# Designing a minibinder for a Nostoc tetratricopeptide repeat protein

The target is a tetratricopeptide repeat protein from Nostoc.

Target sequence: MKIGAIIQIWYGASAIYDTALKFAPNDLKTLKRKGFALEKLSELQLSQQQYTEAIKALKQAIAYDSAFSRYHSDAIDISYHGMIIERLAELYLTNKQYTEAFATYQQALATYETAIQLAPVDFCNHGIKAGH

Starting binder: MSELERLLEALENGDADDEEVLKEIFEFLKEYGNDEAVESFKKAYEEKDAGEAIKIIQDLAKNMDTSDFIEMFIVMLDFIIARLILEE

Predicted complex (target, then binder):
Amino acid sequence: MKIGAIIQIWYGASAIYDTALKFAPNDLKTLKRKGFALEKLSELQLSQQQYTEAIKALKQAIAYDSAFSRYHSDAIDISYHGMIIERLAELYLTNKQYTEAFATYQQALATYETAIQLAPVDFCNHGIKAGH
Amino acid sequence: MSELERLLEALENGDADDEEVLKEIFEFLKEYGNDEAVESFKKAYEEKDAGEAIKIIQDLAKNMDTSDFIEMFIVMLDFIIARLILEE
Repeated sequence: MKIGAIIQIWYGASAIYDTALKFAPNDLKTLKRKGFALEKLSELQLSQQQYTEAIKALKQAIAYDSAFSRYHSDAIDISYHGMIIERLAELYLTNKQYTEAFATYQQALATYETAIQLAPVDFCNHGIKAGH
Repeated sequence: MSELERLLEALENGDADDEEVLKEIFEFLKEYGNDEAVESFKKAYEEKDAGEAIKIIQDLAKNMDTSDFIEMFIVMLDFIIARLILEE
């Protein structure tokens, strides 16, 4: 399957999810689907060396993941959020946008620290020291 | 929970019955598209041509209000993604 055709599929999916969100702005499953589509779009655009487009898509994916997390926010969800911010930092670094990469890495770190602070008591490991 | 919401959850969980999902897709394409759309989608599915499958959906969406059928469009997209893109 040609990468250009797959990119068009994710654009098509993204547009339909936008229509769904106009209808139901806080639908958690649609927010997640939109974020996932944008993440896949970014990966494909990066593989095509479309750095500006890949950065834009991943920034949008982060925004939709933030919106999802406002309504369903456990440590796992926040850790995932940190992971996609870290991917954006890596993308900035690859595109030689070093100031943006550094700031974005700091944001990812702060997000991971939040996830650690919100982690429930490990049901397999009560009382073990956390890395904080 | 609507029937389409059940299918979406089944697709997400990997529990979907492809024949059941395809039946819903073909019925929708027959009702709101035409016999050519049904045959083209069937061929795209058989050949694993996700690009052609999406083109059929996009062409259909040009001439109708997708907000009235949004769950069905999401079912079709989830199916194409799961079966024609991610499974190769």

Every structure and outcome we discuss is a computed prediction, and no affinity has been measured.

## 1. p.Ile57Thr and p.Leu84Ile

We begin with binder Ile57 in helix 4 and Leu84 in helix 5. Neither has known contacts, because the model cannot reliably place the starting design on the target. The double mutant is inferior by the score. Its placement is also uncertain, so we cannot say why, and we keep the starting design as the running best.

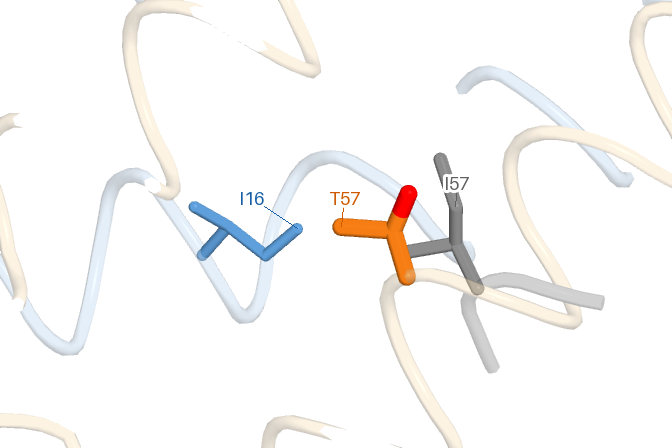
Binder p.Ile57Thr is shown with target Ile16, with the old side chain gray, the new one orange and the target blue, as in all close-ups. Here and below, any dashes link polar atoms that lie close in one sampled model; the text goes by what most predictions agree on, which may be fewer bonds.

## 2. p.Leu84Met

Next, binder Leu84, still without assignable partners, becomes a more flexible methionine. The mutant is about level by the score. No dependable pose emerges to interpret, and leucine stays.

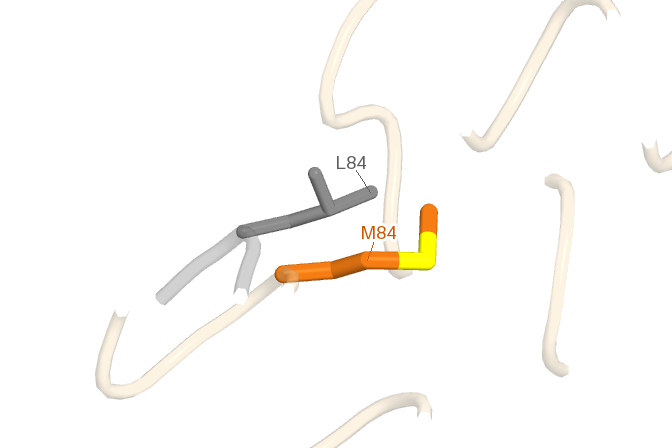
Binder p.Leu84Met is shown with no target residue near enough to draw.

## 3. p.Ile85Ala

Now we shorten Ile85, in the binder's tail, whose contacts are likewise unknown. This mutant is less likely to bind, by the model. Losing greasy surface could matter, but with neither version securely docked, that is a guess. We keep isoleucine.

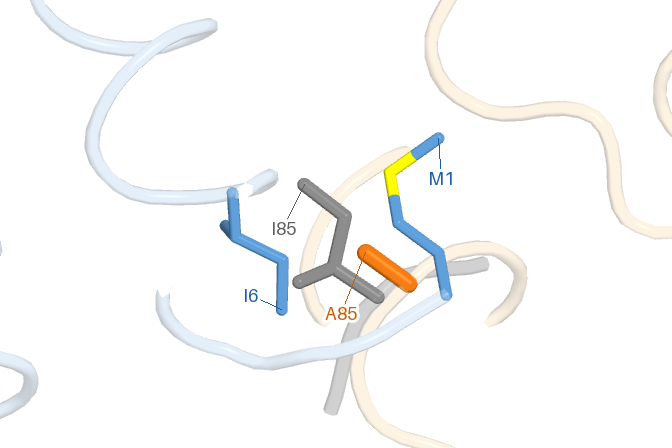
Binder p.Ile85Ala is shown with target Met1 and Ile6, the old binder overlaid on the new pose.

## 4. p.Ile54Met

Back in helix 4, branched Ile54, also without known partners, becomes methionine. We get what is expected to be a stronger binder, and a new running best. A credible pose now appears, with Met54 against target Ile9, Gly12 and Ala13. Glycine and alanine leave a shallow spot on a helix, and a flexible nonpolar chain can probably settle into it.

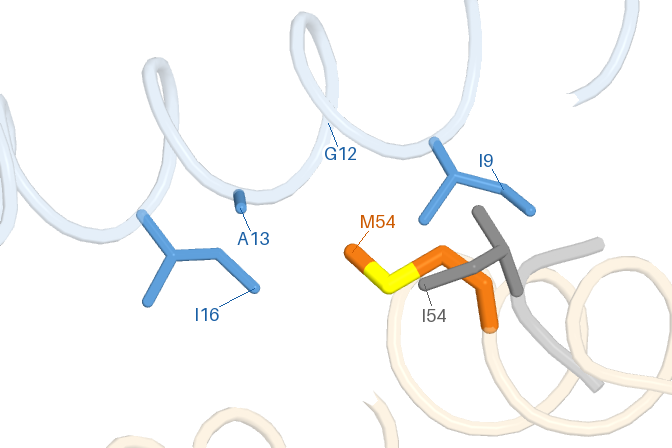
Binder p.Ile54Met is shown with target Ile9, Gly12, Ala13 and Ile16.

## 5. p.Gly51Glu

One turn away, binder Gly51 just brushes target Met1 and Ile9. With glutamate here, the mutant is superior by the score, and we carry it forward. Glu51 adds only a glancing contact with target Ala5, which explains little. Replacing glycine may simply steady helix 4.

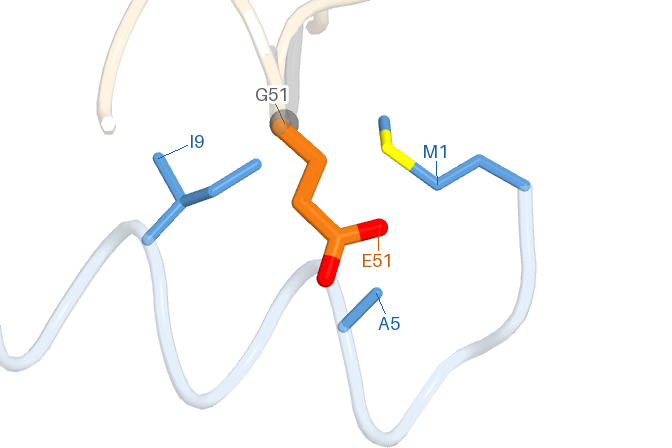
Binder p.Gly51Glu is shown with target Met1, Ala5 and Ile9.

## 6. p.Leu77Lys

In helix 5, binder Leu77 rests against target Ala13, Ile16 and Tyr17. What happens with lysine? The mutant is far less likely to bind, by the model, and it loses its defined pose. Burying a charge in this hydrophobic patch is probably too costly, so leucine remains.

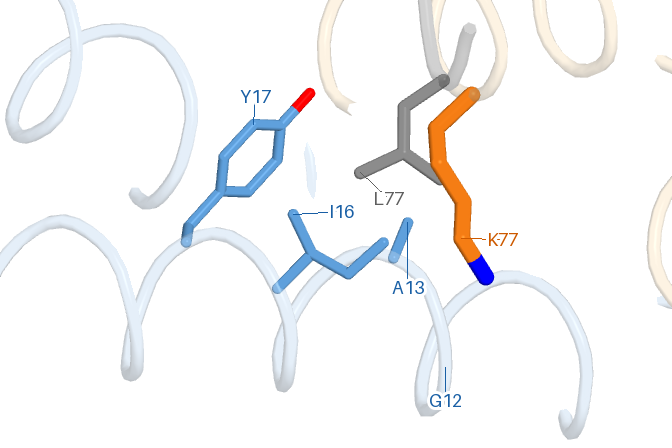
Binder p.Leu77Lys is shown with target Gly12, Ala13, Ile16 and Tyr17.

## 7. p.Ile85Leu

We return to binder Ile85, now lying against target Ile9, and try its isomer. The leucine mutant is expected to be a stronger binder and becomes the running best. Leu85 reaches target Met1, Ile6 and Trp10 as well as Ile9. Meanwhile, binder Glu51 closes on target Ala5, and binder Ala50 eases off target Met1. Branching farther from the backbone seems to suit this greasy cluster, which alanine would be too short to cover.

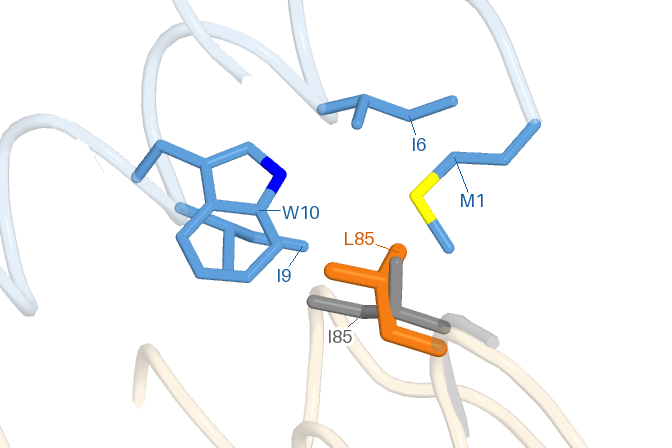
Binder p.Ile85Leu is shown with target Met1, Ile6, Ile9 and Trp10.

## 8. p.Ser67Gln and p.Asp78Asn

Both mutations lie in helix 5. Binder Ser67 touches target Phe23, while binder Asp78 leans on target Arg33 and forms a salt bridge with it. Together they yield a mutant that is inferior by the score, and we keep neither.

Gln67 still meets target Phe23, but neutral Asn78 gives up target Arg33 for a hydrogen bond to target Tyr17. Binder Phe73 also loses target Ile16. The missing salt bridge is a plausible cause, though the mutations are not tested separately.

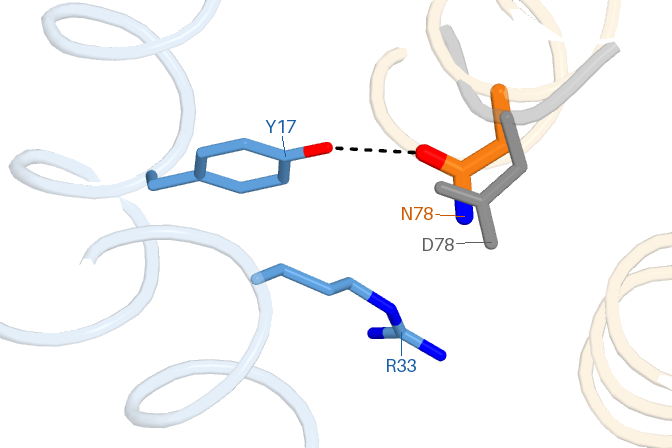
Binder p.Asp78Asn is shown with target Tyr17 and Arg33.

## 9. p.Met54Arg

Binder Met54 currently sits on target Ile9 and Gly12. Arginine is also long and flexible, but ends in a charge. This mutant is expected to be a much weaker binder, and the model can no longer place it reliably. The site apparently needs nonpolar character as well as reach. Methionine stays.

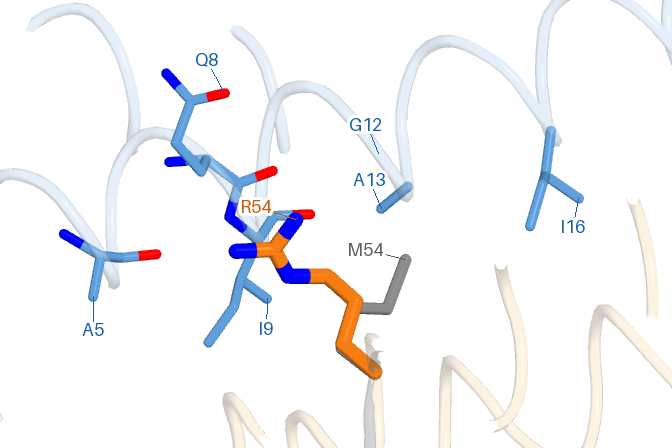
Binder p.Met54Arg is shown with target Ala5, Gln8, Ile9, Gly12, Ala13 and Ile16, the mutant overlaid on the earlier pose.

## 10. p.Ala50His

Ala50, in binder helix 4, only grazes target Met1 and Ile9. With histidine, binding is less likely, by the model, so we retain alanine. His50 does press on target Met1, while binder Gln58, Leu84 and Leu85 pick up target Gly12, Trp10 and Phe36, respectively. However, Leu85 loses target Ile6 and Ile9. The bulky ring may be nudging the tail out of a better fit.

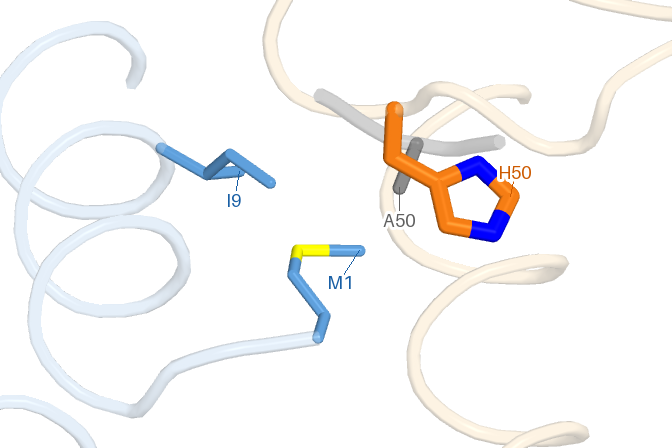
Binder p.Ala50His is shown with target Met1 and Ile9.

## 11. p.Glu9Arg

Over in helix 1, we reverse the charge of binder Glu9, which lightly touches target Lys29. By the score, the mutant is essentially unchanged, and the running best stands. Arg9 puts a positive charge near that lysine, but perhaps this peripheral position is exposed enough for water to soften the repulsion.

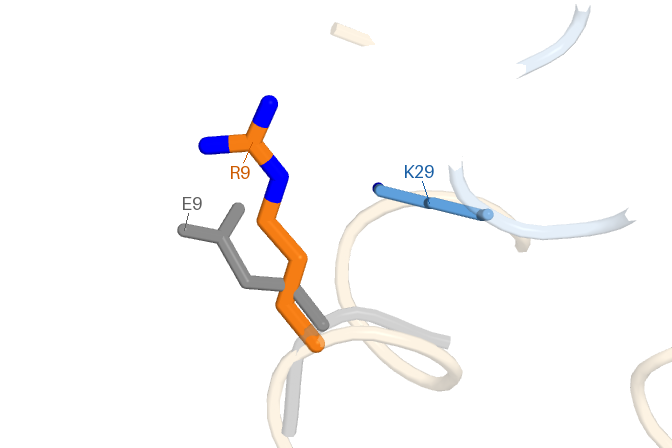
Binder p.Glu9Arg is shown with target Lys29.

## 12. p.Ser67Gln and p.Leu86Pro

Here glutamine again replaces binder Ser67, which touches target Phe23, and proline replaces tail residue Leu86, which touches target Phe36. The pair is superior by the score, and both enter the running best. Gln67 keeps the same partner, while Pro86 lies against target Met1 and Ile6. Proline's rigid ring may hold the tail on that nonpolar patch, but we cannot divide the credit.

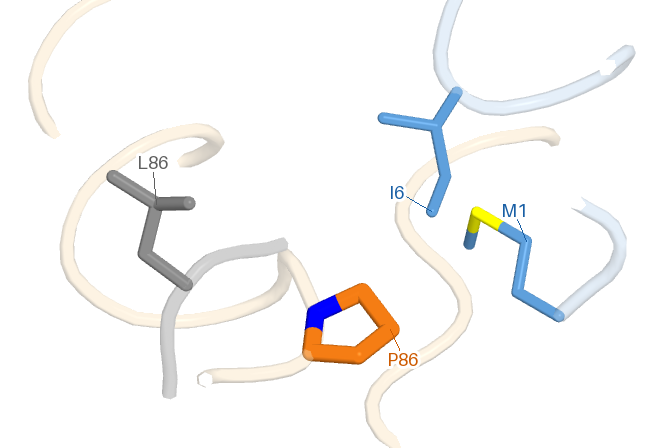
Binder p.Leu86Pro is shown with target Met1 and Ile6, the old binder overlaid on the new pose.

## 13. p.Pro86Glu

Now we change only binder Pro86, which rests on target Met1 and Ile6. The glutamate mutant is expected to be a weaker binder. Glu86 leaves both partners and merely skims target Trp10, Phe36 and Lys40, without a salt bridge. A nonpolar side chain seems more useful here, and we keep proline.

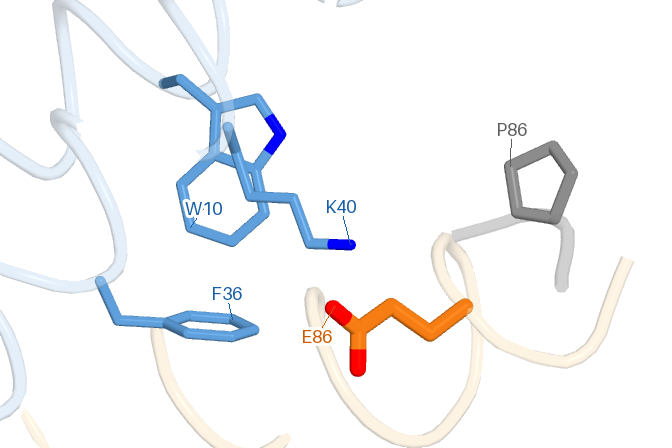
Binder p.Pro86Glu is shown with target Trp10, Phe36 and Lys40, the old binder overlaid on the new pose.

## 14. p.Ile81Leu

Ile81, in binder helix 5, lies against target Trp10. Leucine makes the mutant more likely to bind, by the model, and we adopt it.

Leu81 still contacts target Trp10, so the visible changes lie elsewhere. Binder Leu8 gains target Lys29, binder Glu51 gains target Ile9, and binder Met54 shifts from target Ile9 to Ala13. Binder Gln67 and Pro86 loosen from target Phe23 and Ile6, respectively. Leucine's shape and greater helix propensity may help the interface settle, but no single contact explains the gain.

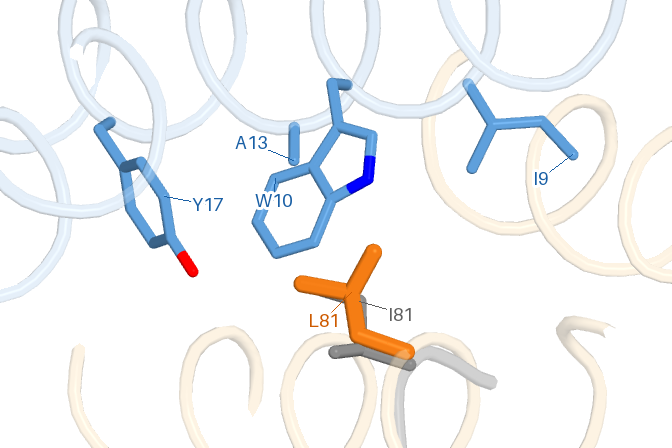
Binder p.Ile81Leu is shown with target Ile9, Trp10, Ala13 and Tyr17.

## 15. p.Gln67Arg and p.Glu71Lys

We put two positive charges into helix 5. Binder Gln67 grazes target Phe23 and Ala24, and binder Glu71 forms a salt bridge with target Lys29. The mutant is far inferior by the score, so both mutations are dropped.

Arg67 rests on target Phe23, but Lys71 finds no lasting partner. Binder Glu5 and Leu8 lose target Lys29, and binder Glu12 loses its salt bridge to target Arg33. Binder Glu51 gains target Ala5 and binder Asp78 hydrogen-bonds to target Tyr17, evidently without compensating. Added positive charge probably disrupts the pairing with this basic patch, although neither mutation is isolated.

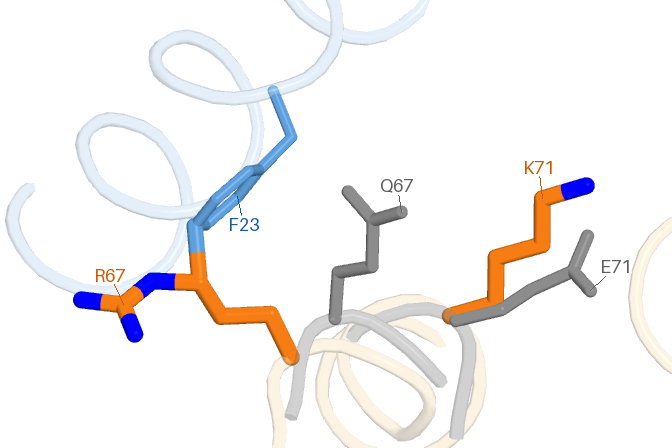
Binder p.Gln67Arg and p.Glu71Lys are shown with target Phe23, the old binder overlaid on the new pose.

## 16. p.Ala50Glu

We revisit binder Ala50, still in light contact with target Met1 and Ile9, this time with glutamate. We get what is expected to be a far weaker binder, with no trustworthy pose. Taken with the histidine mutant, this suggests little tolerance for larger polar groups beside these greasy residues. Alanine stays.

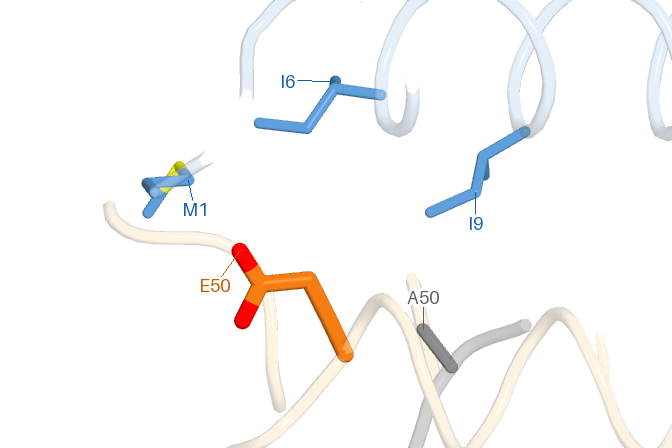
Binder p.Ala50Glu is shown with target Met1, Ile6 and Ile9.

## What the predictions favor

The overall best is mutant 14, carrying p.Gly51Glu, p.Ile54Met, p.Ser67Gln, p.Ile81Leu, p.Ile85Leu and p.Leu86Pro. It is far superior to the start by the score, with a confidently modelled interface.

Final binder: MSELERLLEALENGDADDEEVLKEIFEFLKEYGNDEAVESFKKAYEEKDAEEAMKIIQDLAKNMDTQDFIEMFIVMLDFILARLLPEE

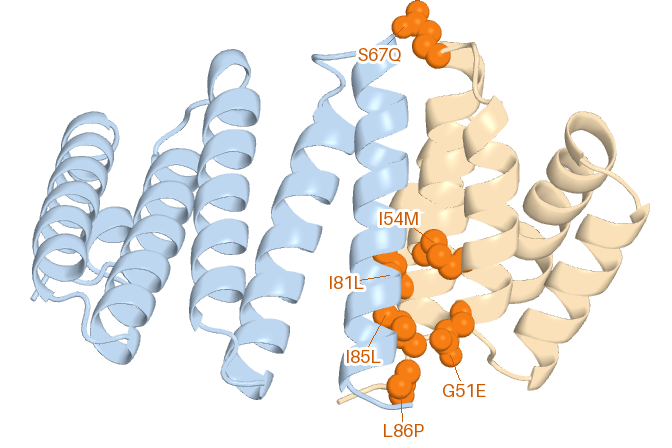
The final complex has the target in pale blue, the binder in pale orange and side chains that differ from the start as orange spheres.

The predictions favor covering the target's first helix with well-shaped hydrophobic side chains. Binder Met54 fits over target Gly12 and Ala13, and binder Leu77 covers target Ala13, Ile16 and Tyr17. Binder Ile57, Gln58, Ala61 and Phe73 surround target Ile16, while binder Met64 and Ile70 extend the coverage to target Thr19, Ala20 and Phe23. Around target Ile9 and Trp10, leucine beats isoleucine at binder positions 81 and 85, with binder Glu51 alongside and Pro86 on target Met1.

The model also favors acidic partners for the basic patch: binder Glu5 and Glu71 for target Lys29, and binder Glu12 and Asp78 for target Arg33, with nonpolar support from binder Leu8 and Ile74.

Above all, the predictions argue against positive charge at binder positions 54 and 77, and against larger polar residues at 50. They also disfavor alanine at 85, glutamate at 86 and, less certainly, giving up the acids at 71 and 78.